A nanobody against a biotin carboxyl carrier protein

We begin with a nanobody that has no settled place on its target, the biotin carboxyl carrier protein of acetyl-CoA carboxylase from Saccharopolyspora. Every structure and binding effect here is computed, not measured.

Target sequence: MDAQMPGVFYRRPSPEANPFIEPGSVVRPGQTLGLIEVMKTFNEVKADRVCRVSKILLDDGDEVDVGQTMFEVDEP

Starting nanobody: EVQLVESGGGLVQPGGSLRLSCAASGRISSINTMGWYRQAPGKGRELVAGIWSGNGATGYADSVKGRFTISRDNAKNTLYLQMNSLRPEDTAVYYCAFVNRIVYISREELYDYWGQGTLVTVSS

Structure prediction before any mutation:
């Protein structure tokens, strides 16, 4: 699952919160997987189908580029 | 426009509990973020807790984790803060904050609307 915009990636809604998902999570359409901040606008990264997140390749505060892979996913 | 009205503040002894409420009215988007901030005398305003609409994702300041619980009633557009095991250092004016979008909860500058505040005093 690749980024559609450049910005700053976050795994959670605040520094002390649990991450939205962990490796191994099965996700549903519309489920929030992460955030991308672009010029103080926060864009939710949402699943568009049922899948299992096998790896999360970014951490809070990491810069992400258009087309950069954020999550590796497979069949649940 | 969004109007926020806090209530539930008061004087309480250490170890006690209070429940704060914040009623939101006006132009409320189904997608929003609400939060509680507090300001002690002579100090800056700091995050206490925040919550997103929809999935209900929450964040808490470390100083209140395990003692405070944020919740919301979406049908009433009302935000709550259950404060347990209160300590003198929790004494502050507590403010409700609101913005009609999802934001990183701890980013105070991103909230567009603020209540008048409700005073919580924790003292023997």
């Amino acid at each position: 699952m690749d980024a559609q915009m450049p910005g700053v990636f976050y795994r959670r809604p605040s520094p002390e919160a649990n991450p939205f998902i962990e490796p191994g999570s099965v996700v549903r359409p519309g489920q929030t997987l992460g955030l991308i901040e672009v010029m103080k606008t926060f864009n939710e990264v949402k699943a568009d189908r049922v899948c299992r997140v096998s790896k999360i390749l970014l951490d809070d505060g990491d810069e992400v580029d258009v087309g950069q892979t954020m999550f590796e996913v497979d069949e649940p | 426009e969004v109007q926020l009205v806090e209530s539930g503040g008061g004087l309480v002894q250490p170890g006690g509990s209070l429940r704060l409420s914040c009623a939101a009215s006006g132009r409320i988007s189904s997608i929003n973020t609400m939060g509680w901030y507090r300001q002690a005398p002579g100090k800056g305003r700091e995050l206490v807790a925040g919550i997103w609409s929809g999935n209900g994702a929450t964040g808490y300041a470390d100083s209140v984790k395990g003692r405070f619980t944020i919740s919301r009633d979406n049908a009433k557009n009302t935000l709550y803060l259950q404060m347990n095991s209160l300590r003198p250092e929790d004494t502050a004016v507590y403010y409700c904050a609101f913005v009609n979008r999802i934001v990183y909860i701890s980013r105070e500058e991103l909230y567009d609307y603020w209540g008048q505040g409700t005073l919580v005093t924790v003292s023997s």

Numbering runs sequentially along each chain, without an antibody scheme. Substitutions are always in the nanobody, and each candidate is built on and compared with the best design so far, the incumbent.

The first candidate changes tryptophan 52 to valine in CDR2 and tyrosine 104 to lysine in CDR3, neither with known contacts. Predicted binding is weaker. The nanobody still has no reliable pose, so contacts cannot tell us why.

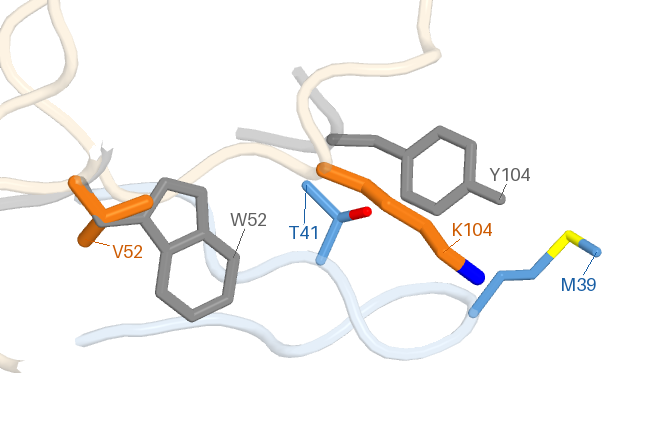
Trp52 to valine and Tyr104 to lysine near target Met39 and Thr41, with the old binder laid onto the new pose, old side chains gray, new ones orange and target residues blue. In every panel, a dashed line is a polar contact in that particular model; the description keeps to bonds found in a majority of the models.

Again from the unplaced start, we take valine 99 to alanine, isoleucine 105 to leucine and serine 106 to aspartate, all in CDR3. Predicted binding is far stronger, and this becomes the incumbent. Leu105 forms a backbone-to-backbone hydrogen bond with the target's Pro13 and rests against Pro13 and Ser14. Asp106 meets the target's Pro15, while Ala99 makes no lasting contact. CDR3 seems to have found a fit along this proline-rich loop, though no single substitution can take the credit.

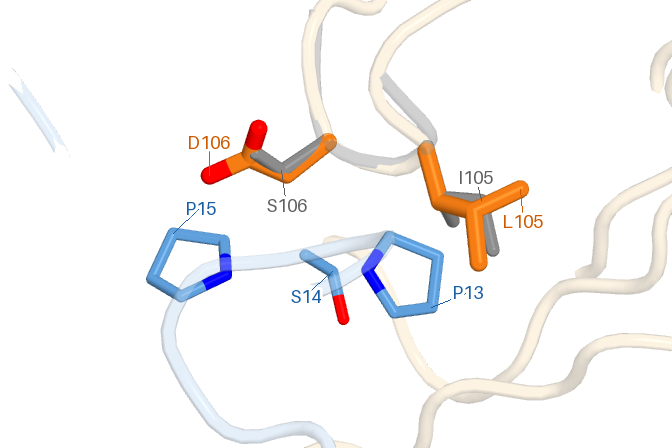
Ile105 to leucine and Ser106 to aspartate beside target Pro13, Ser14 and Pro15.

Next come glycine 59 to phenylalanine, isoleucine 102 to arginine and valine 103 to methionine. In CDR2, Gly59 grazes the target's Ser14 and Ala17; in CDR3, Ile102 brushes its Leu35, Phe42 and Glu44, and Val103 its Phe42. Predicted binding is much weaker, with no dependable pose. Light contact may not mean room for longer side chains.

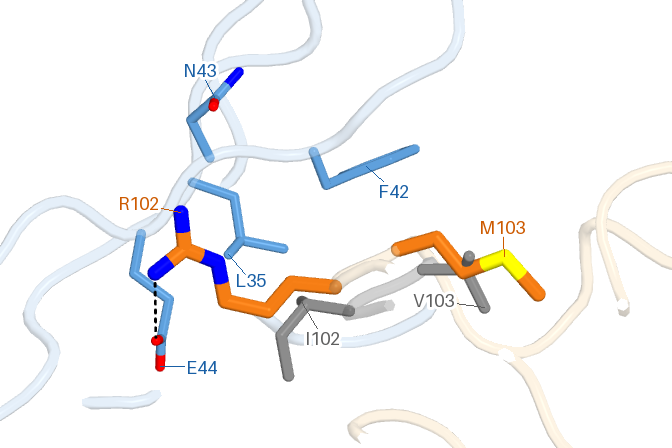
Ile102 to arginine and Val103 to methionine near target Leu35, Phe42 and Glu44.

Now consider asparagine 55 to methionine and tyrosine 104 to arginine. Asn55, in CDR2, hydrogen-bonds to the target's Thr32, and Tyr104 lies against its Tyr10, Pro13, Ser14, Pro15 and Phe42. The pair weakens predicted binding greatly, and the pose dissolves. Methionine cannot replace asparagine's hydrogen bond, which may contribute.

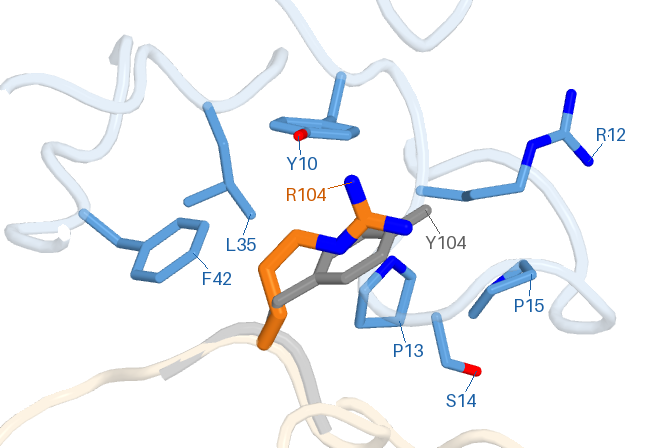
Tyr104 to arginine, laid onto the earlier pose, among target Tyr10, Pro13 and Phe42.

Further along CDR3, we change arginine 107 to phenylalanine and leucine 110 to aspartate. Arg107 makes a salt bridge with the target's Glu37, hydrogen-bonds to its Tyr10 and leans on its Phe42. Leu110 touches target Lys40 and Phe42. Predicted binding falls steeply, and placement becomes uncertain. Losing the charge pair and bringing a carboxylate toward an aromatic ring could both be costly.

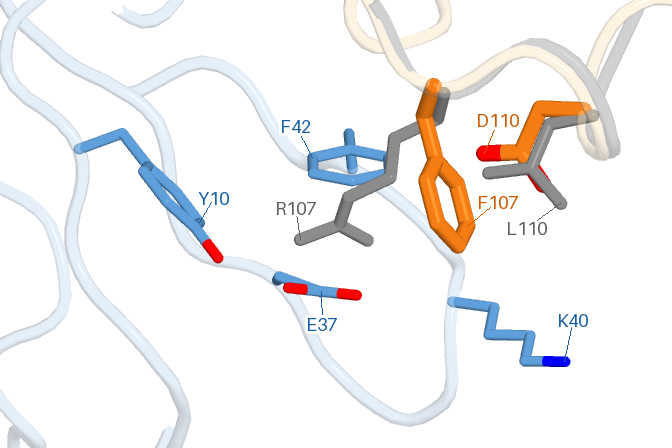
Arg107 to phenylalanine and Leu110 to aspartate, laid onto the earlier pose, near target Glu37, Lys40 and Phe42.

Another candidate pairs leucine 105 to phenylalanine, on the target's Pro13 and Ser14, with arginine 107 to leucine, at the bridge to its Glu37. The result is far weaker predicted binding and no clear pose. Leucine offers the glutamate no charge, a plausible cause.

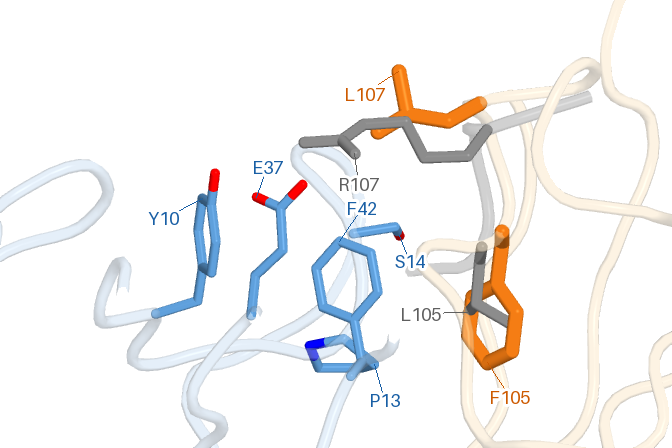
Leu105 to phenylalanine and Arg107 to leucine near target Pro13, Ser14 and Glu37.

We turn to tryptophan 52 to tyrosine, isoleucine 102 to phenylalanine and valine 103 to isoleucine. Trp52 covers the target's Pro13, Phe20, Leu35 and Glu44, while the other two skim its Phe42. Predicted binding drops sharply, leaving no trustworthy pose. Tyrosine may cover that largely nonpolar patch less well, or the enlarged neighbours may crowd it.

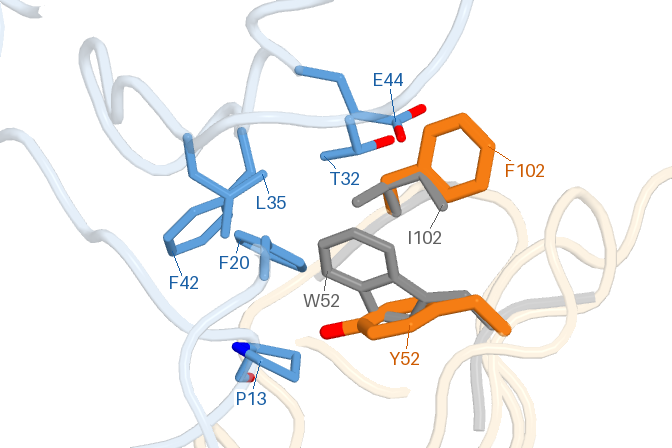
Trp52 to tyrosine and Ile102 to phenylalanine, laid onto the earlier pose, near target Phe20, Leu35 and Phe42.

Then we try threonine 58 to leucine and tyrosine 104 to histidine. Thr58, in CDR2, lightly touches the target's Pro13 and Ala17; Tyr104 spans its proline loop, Tyr10 and Phe42. Binding is predicted to be much weaker, and no pose holds. Histidine's shorter reach is one possible reason.

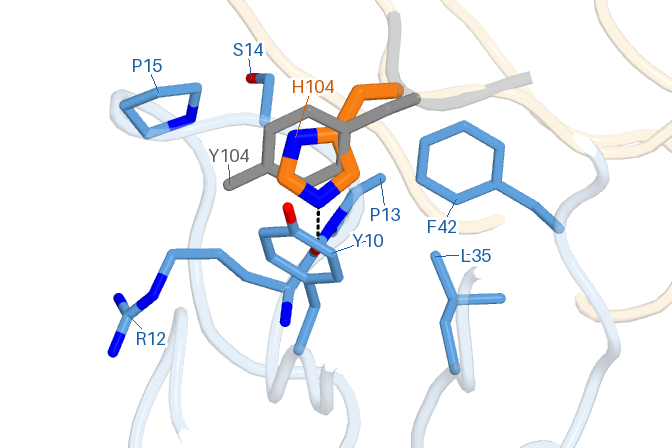
Tyr104 to histidine among target Tyr10, Pro13, Pro15 and Phe42.

The following candidate takes leucine 105 to tryptophan and arginine 107 to tyrosine, at the contacts with target Pro13 and Glu37 respectively. Predicted binding is far weaker, with the nanobody unplaced. Tyrosine can donate a hydrogen bond, but it lacks the positive charge that seems to matter here.

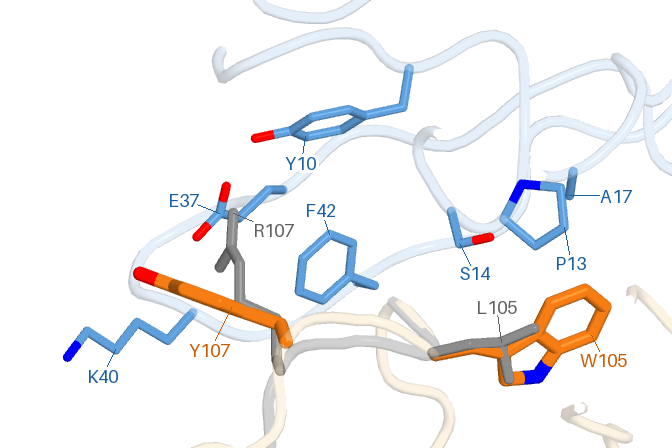
Leu105 to tryptophan and Arg107 to tyrosine near target Pro13, Ser14 and Glu37.

Now we combine tryptophan 52 to tyrosine, leucine 105 to phenylalanine and aspartate 106 to tyrosine. The first two residues share the target's Pro13, and Asp106 touches its Pro15. Predicted binding weakens greatly, and the pose is lost. Shrinking the ring at 52 is again a suspect, as is bulk at 106.

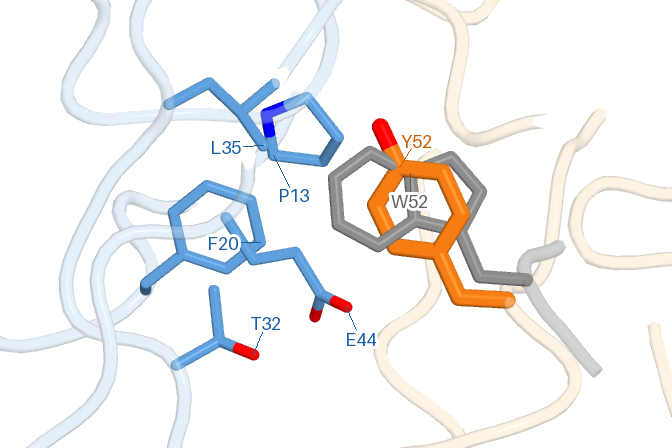
Trp52 to tyrosine near target Pro13, Phe20 and Leu35.

Within CDR3, we change isoleucine 102 to leucine, leucine 105 to phenylalanine and arginine 107 to serine. These residues respectively graze target Leu35, hold Pro13 and pair with Glu37. Much weaker predicted binding follows, without a credible pose. Serine, short and neutral, probably cannot stand in for arginine.

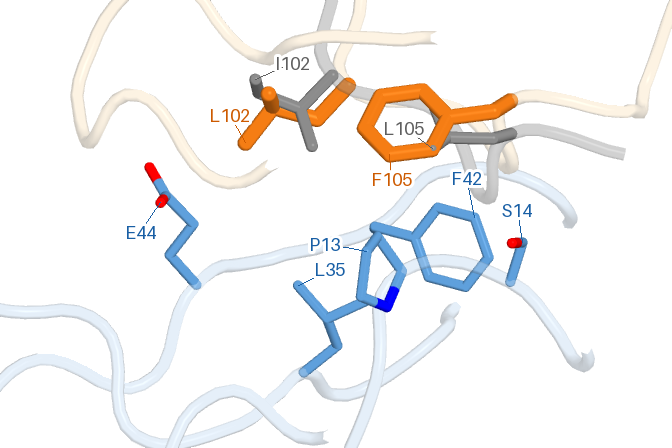
Ile102 to leucine and Leu105 to phenylalanine near target Pro13, Leu35 and Phe42.

Next are leucine 105 to phenylalanine, aspartate 106 to tyrosine and arginine 107 to leucine, a stretch touching target Pro13 through Pro15 and Glu37. Predicted binding is far below the incumbent's, and no pose emerges. The added tyrosine evidently does not make up for the missing salt bridge.

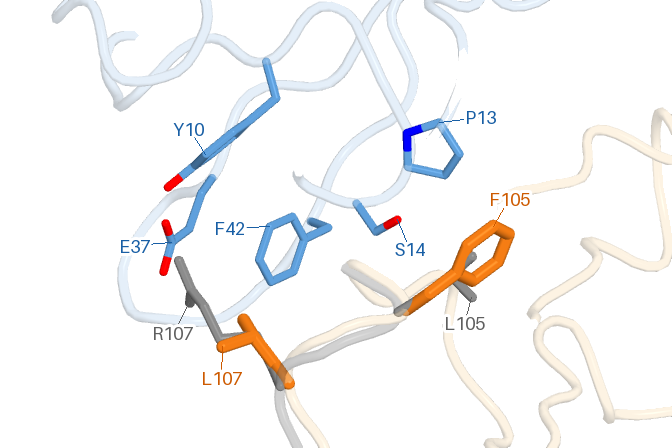
Leu105 to phenylalanine and Arg107 to leucine beside target Tyr10, Pro13 and Glu37.

We move to tryptophan 52 to phenylalanine, glycine 59 to threonine and aspartate 106 to tyrosine. The originals meet the target's Phe20 patch, Ala17 and Pro15, respectively. This greatly weakens predicted binding and unsettles the pose. Less ring surface at 52, or crowding at either other site, could explain it.

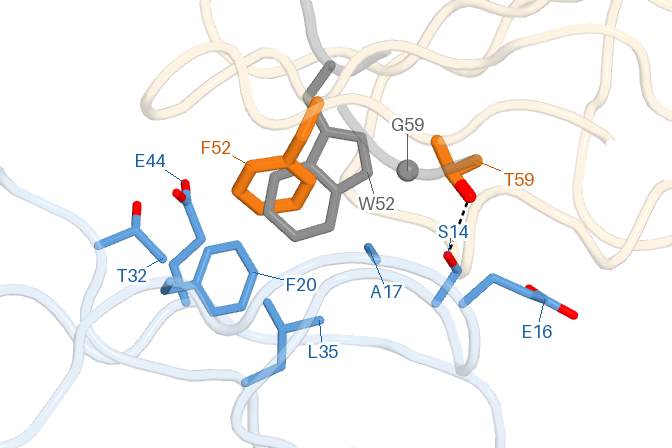
Trp52 to phenylalanine and Gly59 to threonine near target Ala17, Phe20 and Leu35.

Take isoleucine 102 to phenylalanine and valine 103 to proline, where both originals only brush the target around Phe42. Predicted binding is much weaker, with no firm placement. Such faint contacts explain little, though proline restricts the backbone and might reshape CDR3.

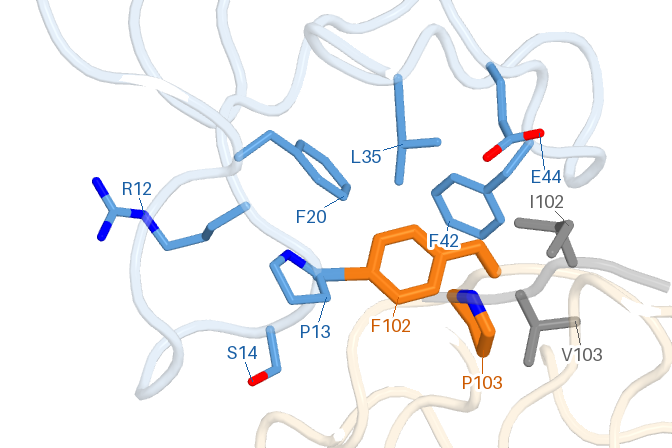
Ile102 to phenylalanine and Val103 to proline near target Leu35, Phe42 and Glu44.

In CDR2, we change tryptophan 52 to methionine, threonine 58 to phenylalanine and glycine 59 to lysine. Trp52 sits on the target's Phe20 patch, and the others graze its Ala17. Predicted binding declines steeply, and the pose disappears. A flexible chain may poorly replace a flat ring, and the larger residues may not fit.

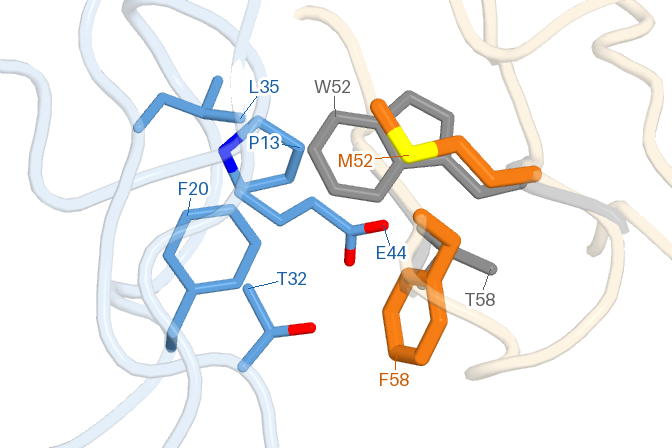
Trp52 to methionine and Thr58 to phenylalanine, laid onto the earlier pose, near target Pro13, Phe20 and Leu35.

Now we pair tyrosine 104 to arginine with leucine 105 to phenylalanine. Both originals lie on the target's Pro13 and Ser14, with Tyr104 also reaching its Tyr10, Pro15 and Phe42. Predicted binding is stronger, and we have a new incumbent. Arg104 keeps that packing except at Pro15, adds target Leu35 and hydrogen-bonds to the backbone of target Arg12. Phe105 retains leucine's packing and backbone bond. Val103 settles onto target Phe42, while Trp52 loses target Glu44 and Arg107 loses its bond to target Tyr10.

Arginine's long stem and polar tip may let it pack and hydrogen-bond at once. Both substitutions appeared in weaker candidates, so either their earlier companions did the harm or these two need each other.

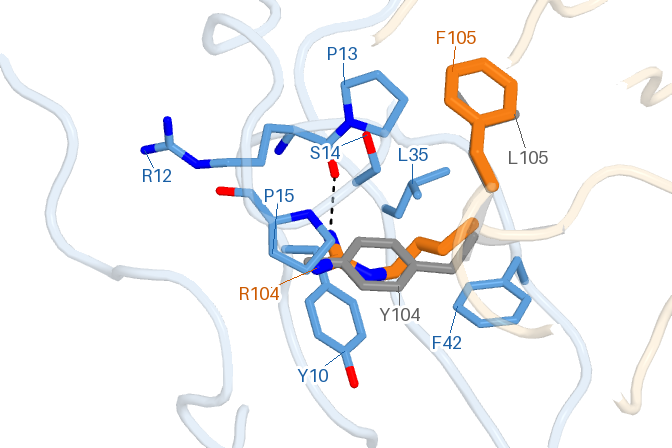
Tyr104 to arginine and Leu105 to phenylalanine among target Tyr10, Arg12, Pro13 and Phe42.

From here we try threonine 58 to serine, arginine 104 to lysine and phenylalanine 105 to tryptophan. Thr58 grazes target Ala17, Arg104 bonds to the backbone of target Arg12, and Phe105 holds target Pro13. Predicted binding is far weaker, with no reliable pose. Lysine keeps the charge but lacks arginine's flat tip, and tryptophan may be too large.

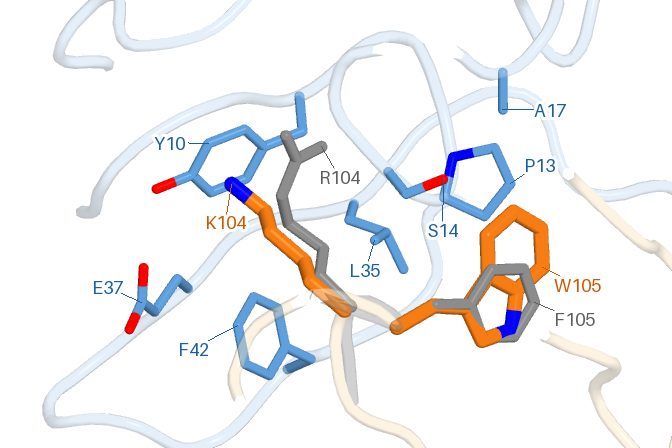
Arg104 to lysine and Phe105 to tryptophan, laid onto the earlier pose, near target Tyr10, Pro13 and Phe42.

Then come glycine 59 to isoleucine, skimming target Ser14 and Ala17, and arginine 107 to glutamate, at the contact with target Glu37 and Phe42. Predicted binding falls a long way, and placement is again uncertain. Reversing the charge probably turns attraction to Glu37 into repulsion.

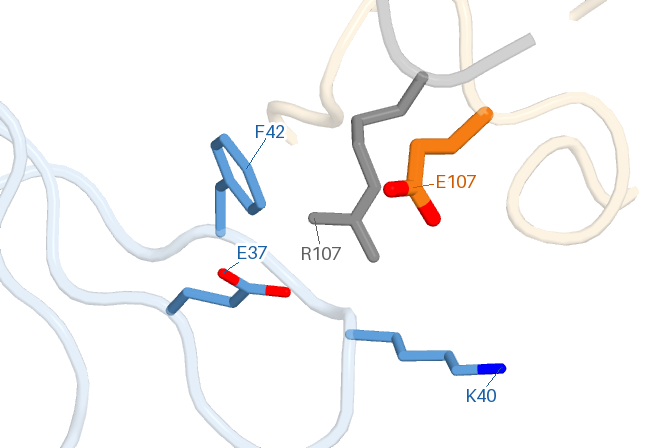
Arg107 to glutamate near target Glu37, Lys40 and Phe42.

We also change tryptophan 52 to phenylalanine and aspartate 106 to leucine. Trp52 rests on target Pro13, Phe20 and Leu35, and Asp106 on target Pro15. Much weaker predicted binding results, with no settled pose. The smaller ring may cover too little, or this exposed-looking turn may prefer a polar residue.

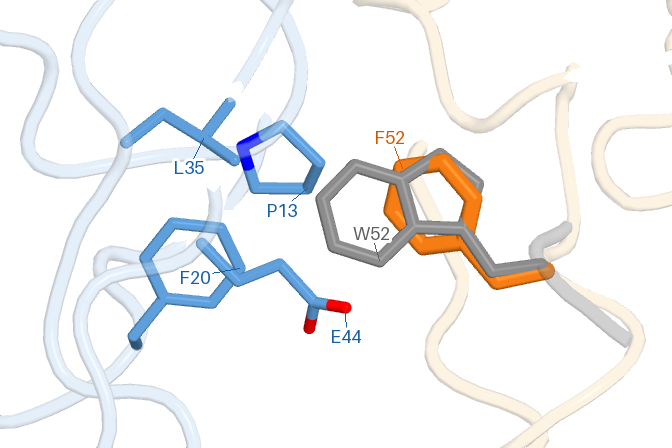
Trp52 to phenylalanine, laid onto the earlier pose, near target Pro13, Phe20 and Leu35.

The best design overall therefore carries Ala99, Arg104, Phe105 and Asp106. Its predicted binding is far stronger than the start's, and its modelled interface is moderately confident.

Final nanobody: EVQLVESGGGLVQPGGSLRLSCAASGRISSINTMGWYRQAPGKGRELVAGIWSGNGATGYADSVKGRFTISRDNAKNTLYLQMNSLRPEDTAVYYCAFANRIVRFDREELYDYWGQGTLVTVSS

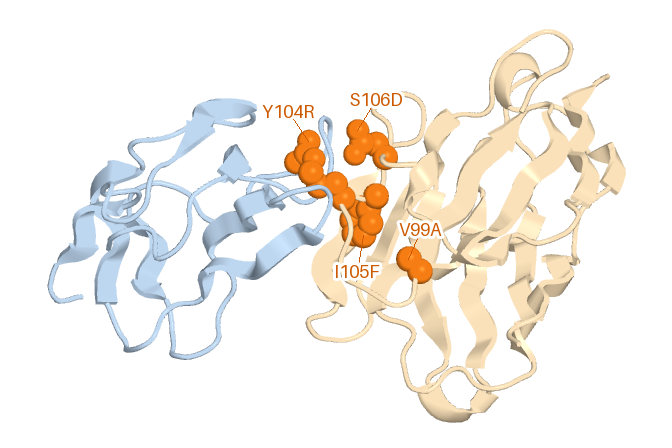
The final complex, target pale blue and nanobody pale orange, with side chains that differ from the start as orange spheres.

So what does this target want? The predictions favor a CDR3 laid along its proline loop: arginine at 104 reaching the target's Arg12 backbone, phenylalanine or leucine at 105 against its Pro13, and aspartate at 106 beside its Pro15. They favor a positive Arg107 opposite target Glu37, with nonpolar Val103 and Leu110 on target Phe42. In CDR2, the broad ring of Trp52 covers target Pro13, Phe20 and Leu35, and polar Asn55 bonds to target Thr32. Framework Asp62 and Lys65 hydrogen-bond with target Glu16, although Asp62 brings a like charge close.

The predictions argue against replacing Trp52 or Arg107, adding bulk at 58, 59 or 102, and putting tryptophan at 105 or a large hydrophobic residue at 106. Since substitutions always came in groups, each of these preferences remains an inference.